# Editing a nanobody against a Chloroflexota nitroreductase

The target is a nitroreductase from unclassified Chloroflexota, possibly one domain of it: MEDELVASGRFVRIEARGERTGLARRVTVGFVEDDEGPPGALLVAAGSSDTAWARNLVADPACRVRIGDRSFDAVAEPLEPAEHARAIRGLILRYGTPAEGLGHGPSFRLRPVAESTR

The starting nanobody, numbered sequentially along its chain: QVQLVESGGGLVQPGGSLRLSCAASGFTISDYASGWFRQDPGKEREFVAALGANGGRAAYADSVKGRFTISRDNAKNTLYLQMNNPKPEDTAVYYCARWRMRYGSSGGRIYLYWGQGTQVTVSS

This is the structural model for those sequences.
């Protein structure tokens, strides 16, 4: 369980609807804050389009995000090419050299949205 | 040939209502996540609402929650935005968008596919 990594604020947990099952799926990934986007938004990237969590967000972009002691509902907004390049540079600066393919996979802005229920 | 065509924009008074339509062609709207964004001149597009692929959930920007409702009519292959109690700050060009995967040389990237937009003006 990546609870300690998420609690530290170094990594973000994304909970999204599974594309095939409809069941909640969770992943813990690196992130950078989106200094040029809406307040509280995070940028994330996958190493390939075959990555399950990325496919889930394409099919149903509503997700729940946890980082440190914050939790919020979000929409996964695909990044435009310039935004993607900025996100990849930020991730490399924050976490070091990524797995092969990081710059070639999908990327998203996790934009905070209104809480759905309760 | 994939196409998204917005319609239903126009002038509306504060407190009234307006329904925007986004007719999809070349694909089945319910197979993809889709949503609404809006843009003032000189500003970046702003998220309004999204609806996941078949069985997915709706999400709304804080500024529109409780006033706007996103929905889809699969038989008409059309996405809707019901705008109740619009305010002057809701004045914008509204764009329909579809989440999509585009495959490139070494992998796929996700993009929004956009319609042409429809103007909504909320009088003050």
């Amino acid at each position: 369980m990546e609870d300690e990594l998420v609690a530290s604020g170094r990594f973000v947990r994304i909970e999204a609807r599974g594309e095939r099952t409809g069941l909640a799926r969770r992943v813990t990934v690196g992130f950078v804050e989106d200094d040029e986007g809406p307040p509280g938004a995070l940028l994330v990237a996958a190493g390939s389009s075959d990555t399950a969590w990325a496919r889930n967000l394409v099919a149903d972009p509503a997700c729940r995000v946890r980082i440190g002691d914050r939790s919020f509902d979000a929409v996964a907004e695909p990044l435009e090419p310039a935004e993607h390049a900025r996100a990849i540079r930020g991730l490399i600066l924050r976490y070091g050299t990524p797995a092969e393919g990081l710059g070639h996979g999908p990327s998203f802005r996790l934009r905070p949205v209104a809480e759905s229920t309760r | 040939q994939v196409q998204l065509v917005e319609s239903g924009g126009g002038l509306v008074q504060p407190g009234g209502s307006l329904r925007l339509s986004c007719a999809a062609s070349g694909f089945t709207i319910s197979d993809y996540a889709s949503g609404w964004f809006r843009q003032d001149p000189g500003k970046e597009r702003e998220f309004v609402a999204a609806l996941g692929a078949n069985g997915g959930r709706a999400a709304y920007a804080d500024s529109v929650k409780g006033r706007f409702t996103i929905s889809r009519d699969n038989a008409k292959n059309t996405l809707y935005l019901q705008m109740n109690n619009p305010k002057p700050e809701d004045t914008a060009v509204y764009y329909c968008a579809r989440w999509r995967m585009r495959y490139g040389s070494s992998g796929g990237r996700i993009y929004l596919y956009w319609g042409q937009g429809t103007q909504v003006t909320v009088s003050s």

All structures and binding effects described here are predicted by computer rather than measured at the bench.

## 1. S106H and Y111V

This variant edits two residues in the binder's CDR3: Ser106, which grazes target His104, and Tyr111, which grazes target Pro78. It ranks far worse than the starting design. His106 stays in light contact with His104, while Val111 has no consistent partner. Such small shifts do not explain the drop, and either edit could be responsible.

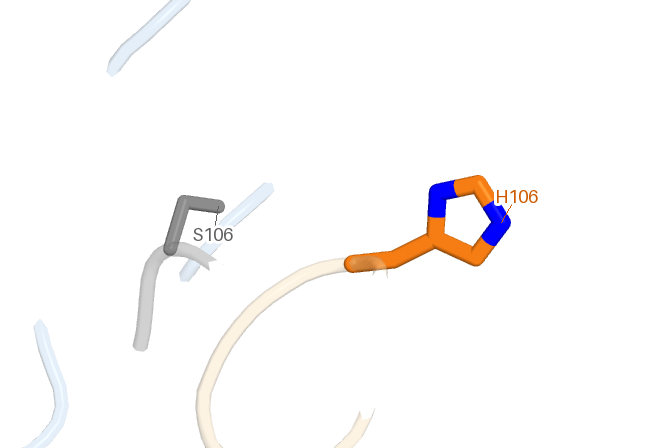
S106H, with the old binder laid onto the new pose and the old side chain gray, the new orange and target residues blue, though none is close enough to draw here. Dashes in these pictures mark polar contacts in a single prediction; the discussion ignores those that don't recur across predictions.

## 2. G56E

Gly56, in the binder's CDR2, lightly touches target Arg17 and Asp60. With glutamate there, the design ranks far worse. It cannot be placed reliably on the target, so there are no new contacts to interpret. A long acidic side chain may sit poorly near Asp60, but that is only a guess.

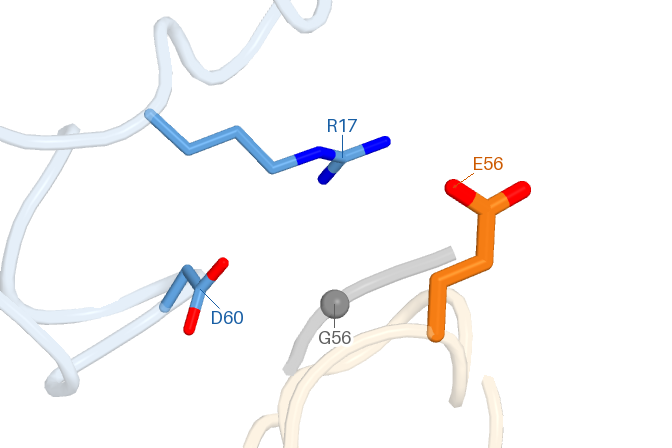
G56E laid onto the earlier design's pose, with target Arg17 and Asp60.

## 3. Y111V

Binder Tyr111, at the edge of target Pro78, now becomes valine on its own. The variant ranks far worse, so this edit could account for the first variant's drop. Val111 still brushes Pro78, leaving the contacts no help as an explanation. Valine branches close to the backbone and might disturb the shape of CDR3.

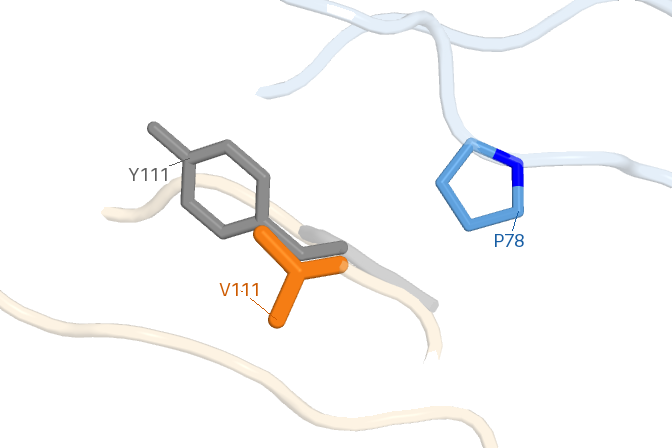
Y111V beside target Pro78.

## 4. Y103R

Tyr103 in the binder's CDR3 makes only glancing contact with target Ser49. Arginine in its place ranks better, and this variant becomes the running best. Arg103 has no stable partner in this model, although binder Met101 now reaches target Val58. A positive charge may suit the neighborhood of target Asp50, but no direct contact here shows it.

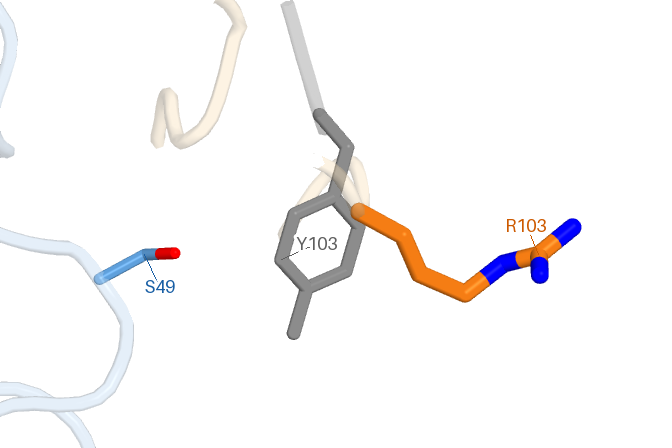
Y103R beside target Ser49.

## 5. N54R and R100V

Binder Asn54, in CDR2, hydrogen-bonds through its backbone to target Arg17, while Arg100, in CDR3, makes no lasting contact. The edited pair ranks better, and both edits join Y103R in the running best.

Arg54 keeps the backbone bond, and Val100 brushes target Val58. Binder Met101 loses target Ser49, and binder Arg57 comes near the like-charged target Arg118. A nonpolar residue plausibly suits Val58 better than a charged one, but neither edit can be credited alone.

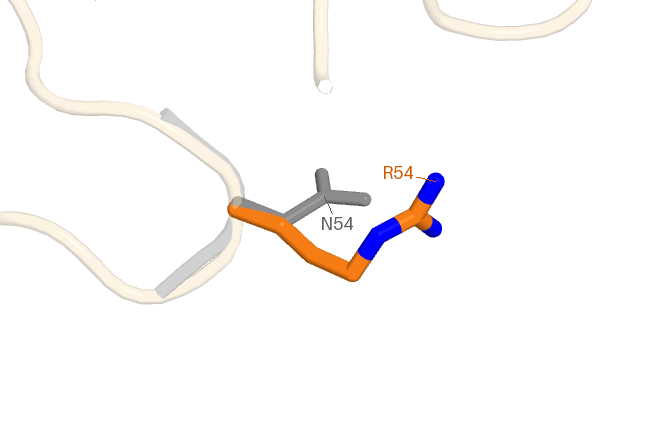
N54R, with no target residue close enough to draw.

## 6. I110L and L112D

In the binder's CDR3, Ile110 rests against target Val58, Pro78, Pro106 and Phe108, and Leu112 also leans on Pro78. Editing both ranks worse than the running best. Leu110 loses Val58 and Asp112 leaves Pro78, although binder Met101 picks up target Ser49, Ala54 and Pro106. A carboxylate is a poor partner for a proline ring, making L112D the likelier cause, though it is not tested alone.

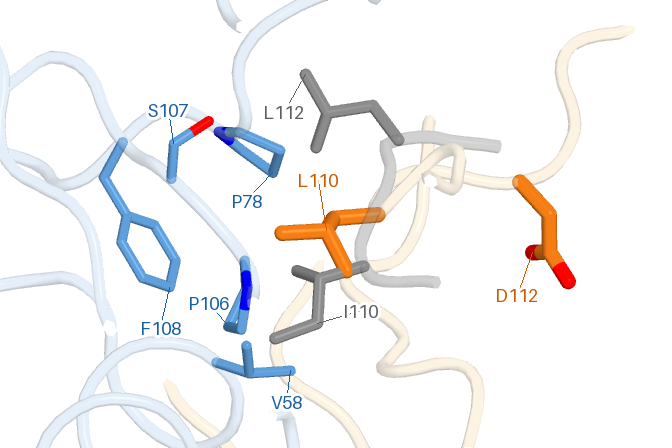
I110L and L112D with target Val58, Pro78, Pro106, Ser107 and Phe108.

## 7. Y111F

This edit removes the hydroxyl from binder Tyr111, which skims target Pro78. The ranking is about the same, and the running best keeps tyrosine. Phe111 touches Pro78 just as lightly, suggesting that the hydroxyl contributes little.

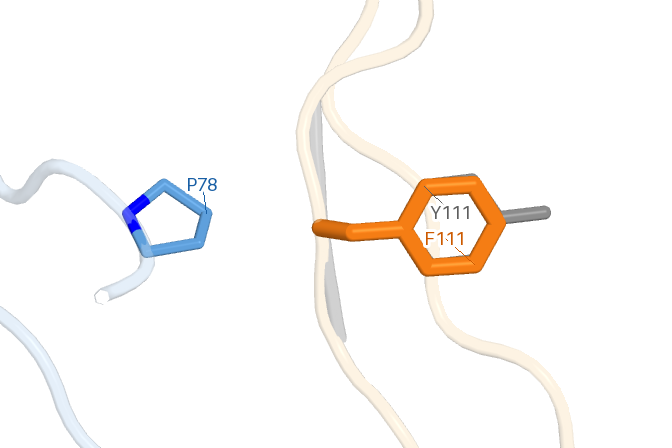
Y111F beside target Pro78.

## 8. G52Y and G55Y

Two glycines in the binder's CDR2 become tyrosines. Gly52 lies lightly against target Ala59, Asp60 and Pro61, and Gly55 against Arg17. The result ranks far worse, with no trustworthy placement on the target. The rings may crowd this close approach, or the loop may need a backbone shape that glycine allows. Which edit matters more is unknown.

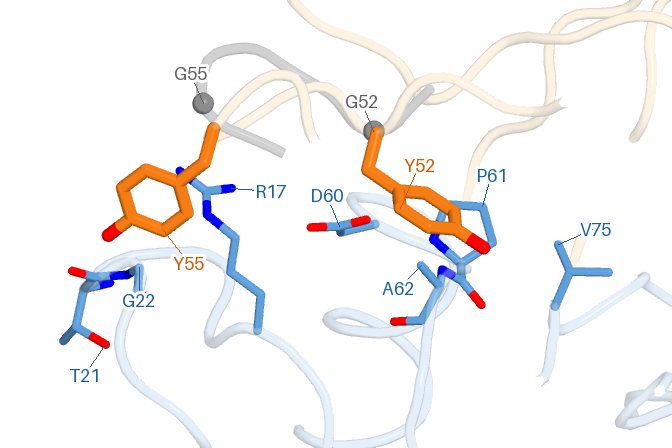
G52Y and G55Y laid onto the earlier design's pose, with target Arg17, Thr21, Gly22, Asp60, Pro61, Ala62 and Val75.

## 9. W99Y

Trp99, in the binder's CDR3, nestles against target Val58, Pro61 and Pro78 and hydrogen-bonds to the backbone of Ala76. Tyrosine ranks worse here. It keeps all those partners, and binder Arg57 even moves away from target Arg118, so the contacts alone do not explain the loss. Tryptophan's broader ring probably covers this nonpolar patch more fully.

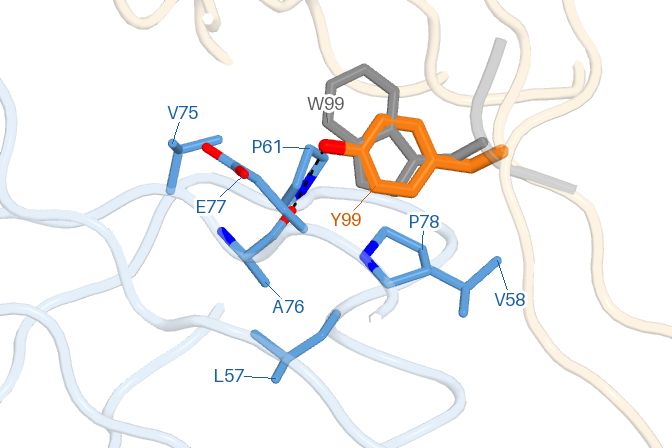
W99Y with target Leu57, Val58, Pro61 and the strand from Val75 to Pro78.

## 10. A50L

Ala50, in the binder's CDR2, just reaches target Pro61 and Val75. Enlarging it to leucine gives a variant that ranks worse. Leu50 presses more firmly on both residues, binder Ala53 settles against target Ala59, and binder Met101 gains target Ser49 and Ala54. However, binder Trp99 loses target Val58. The added bulk may shift the tryptophan's seating, costing more than the new contacts return.

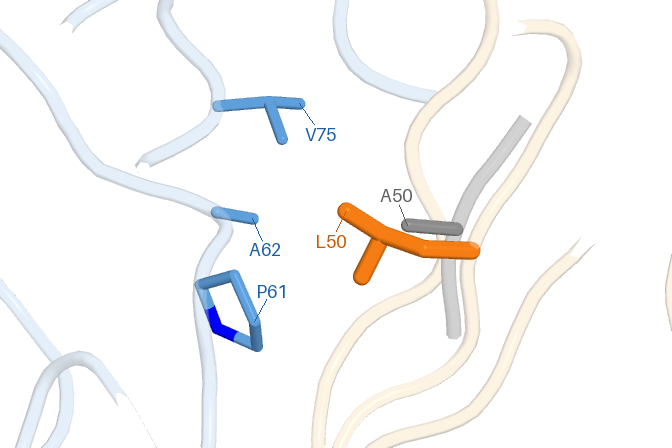
A50L with target Pro61, Ala62 and Val75.

## 11. I110A

Binder Ile110, which contacts target Val58, Pro78, Pro106 and Phe108, is cut back to alanine. This ranks better and is carried forward in the running best.

Ala110 retains Pro78 and Phe108, while binder Met101 spreads onto target Ser49, Ala54 and Pro106. A smaller side chain may let CDR3 settle more comfortably. Met101 gains the same partners in variant 6, which ranks worse, so those contacts do not guarantee an improvement.

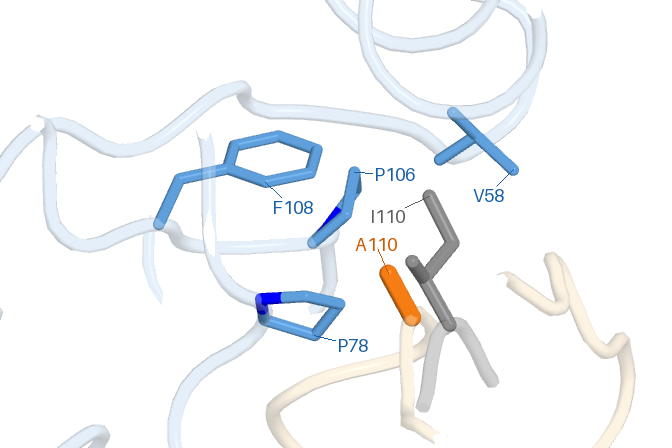
I110A with target Val58, Pro78, Pro106 and Phe108.

## 12. G107S

Gly107, in the binder's CDR3, skims target Gly103 and His104. Serine leaves the ranking about level and is not kept. Ser107 brushes only His104, and binder Arg109 loses target Gly105. Like charges also draw near: binder Glu44 to target Glu83, and binder Arg103 to target Arg55. The position seems to tolerate a small polar side chain without benefiting from it.

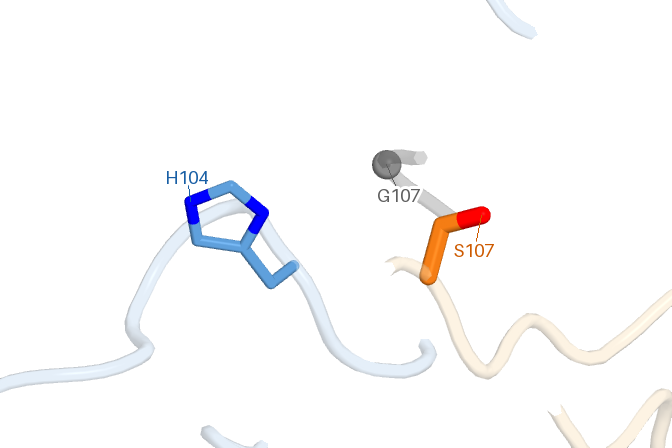
G107S near target His104, with the old binder laid onto the new pose.

## 13. R54Y and G56D

Binder Arg54 bonds through its backbone to target Arg17, and binder Gly56 lies lightly against Arg17 and Asp60. With both edited, the design ranks about the same, so the running best stands.

Tyr54 lies against target Arg17 and Gly22 and hydrogen-bonds to the backbones of Glu19 and Gly22. Asp56 forms a salt bridge with Arg17. Binder Arg57 pairs with target Asp60 but also presses against the like-charged Arg17, and binder Arg109 loses target Gly105. Gains and costs may cancel. Unlike variant 2, this design accommodates an acid at position 56.

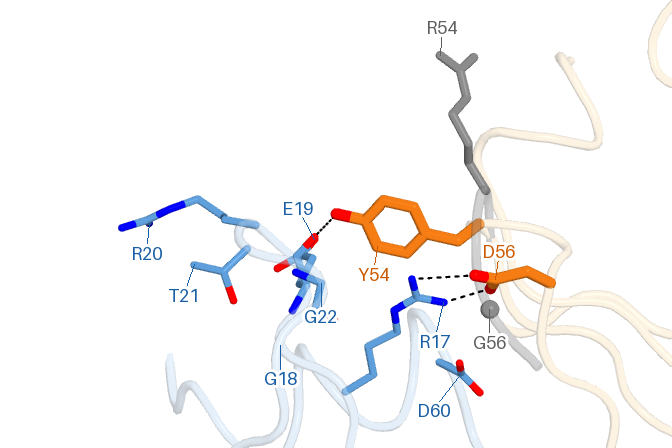
R54Y and G56D with target Arg17 through Gly22 and Asp60.

## 14. G52M and G56L

Nonpolar side chains replace binder Gly52, near target Ala59, Asp60 and Pro61, and binder Gly56, near Arg17 and Asp60. The variant ranks worse. Met52 lies against Asp60, and Leu56 finds no regular partner.

Binder Arg57 bridges to Asp60 while nearing Arg17, and binder Asp62 bonds to the backbone of target Ala114. Meanwhile, binder Arg54 loses its bond to Arg17 and binder Arg109 loses target Gly105. Greasy bulk probably suits this charged patch poorly, though the two edits cannot be separated.

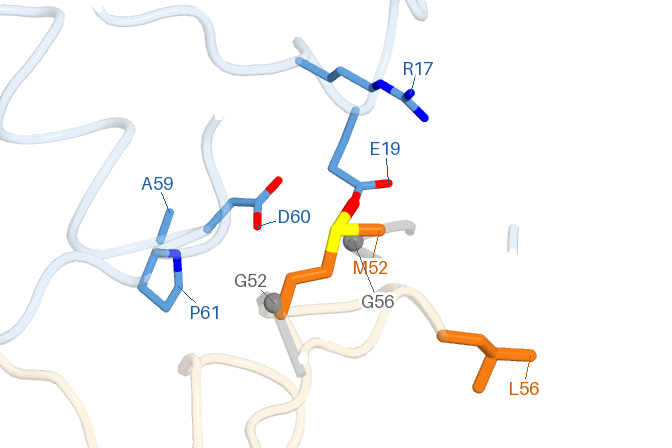
G52M and G56L with target Arg17, Glu19, Ala59, Asp60 and Pro61.

## 15. R103K and Y111G

In the running best, binder Arg103 now forms a salt bridge with target Asp50, and binder Tyr111 still grazes target Pro78. Lysine and glycine in their places rank about the same, and neither is adopted. Lys103 keeps the charge but holds no consistent contact, while Gly111 remains close to Pro78. Unless the edits offset each other, neither the salt bridge nor the ring is essential here. Valine's earlier penalty may therefore reflect its shape more than the missing ring.

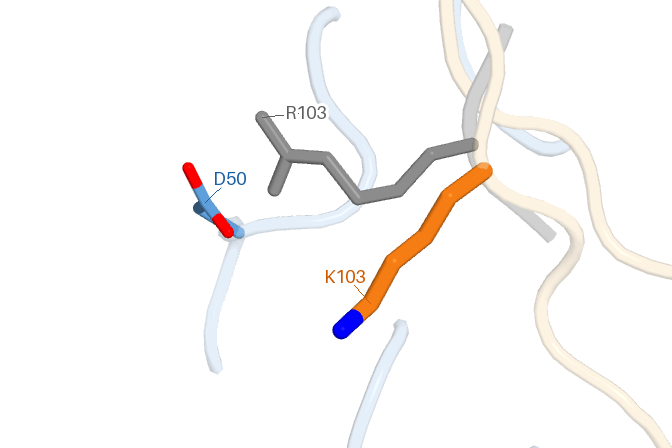
R103K beside target Asp50.

## 16. G56Y

Binder Gly56, lightly touching target Arg17 and Asp60, becomes tyrosine. The ranking hardly moves, and glycine stays. Tyr56 only brushes target Gly22, and binder Arg54 trades its bond to Arg17 for one to the backbone of target Arg20. Binder Arg57 and Arg103 approach target Arg17 and Arg55 respectively, and binder Arg109 loses target Gly105. There seems to be room for a ring, but little for it to grip.

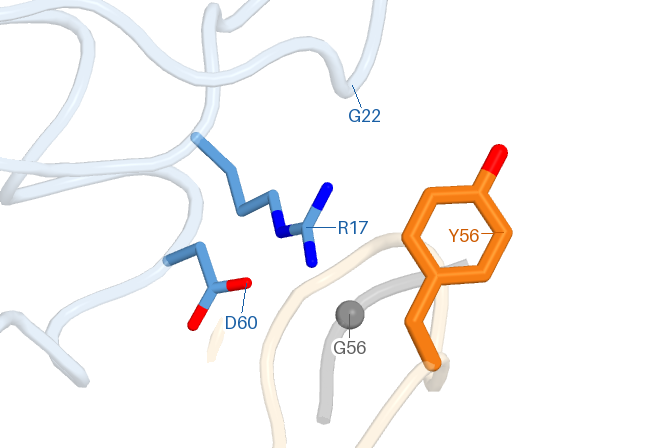
G56Y with target Arg17, Gly22 and Asp60.

## What this target wants from a binder

The best design overall is variant 11, carrying N54R, R100V, Y103R and I110A: QVQLVESGGGLVQPGGSLRLSCAASGFTISDYASGWFRQDPGKEREFVAALGARGGRAAYADSVKGRFTISRDNAKNTLYLQMNNPKPEDTAVYYCARWVMRRGSSGGRAYLYWGQGTQVTVSS

It ranks far better than the start, and its interface is predicted with confidence.

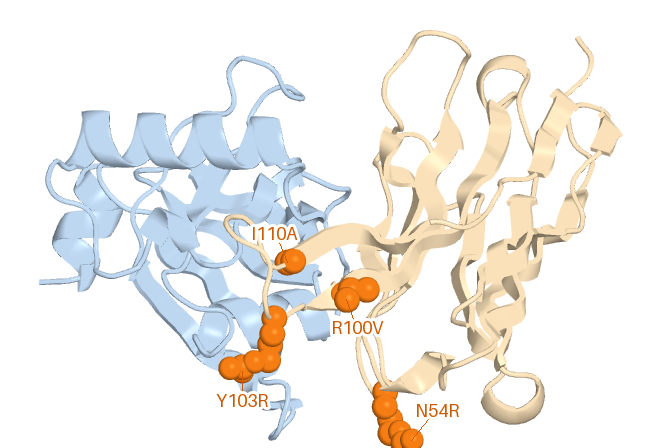
The final complex, with the target pale blue, the binder pale orange and side chains that differ from the start as orange spheres.

The predictions favor close nonpolar coverage of target Val58, Pro61, Pro78, Pro106 and Phe108. In the binder, that means the broad ring of Trp99, a flexible Met101, a small Ala110 and probably a nonpolar residue at 112. Arginine is preferred to tyrosine at 103, near target Asp50. Arg54 and Val100 are supported only as a pair.

Several unedited binder residues also carry the modelled interface. Ala33 meets target Pro61, Phe37 meets Glu77, and Phe47 covers Val75, Arg111 and Val113. Binder Ala53, Tyr60, Lys65 and Arg109 hydrogen-bond to the target backbone at Ala59, Ala114, Glu115 and His104 respectively.

The predictions favor keeping binder position 50 small and, on the evidence of paired edits, positions 52 and 55 as well. They argue against valine at 111, glutamate at 56, tyrosine at 99 and probably an acid at 112. Extra bulk or extra contacts around CDR2 bring no predicted gain in binding.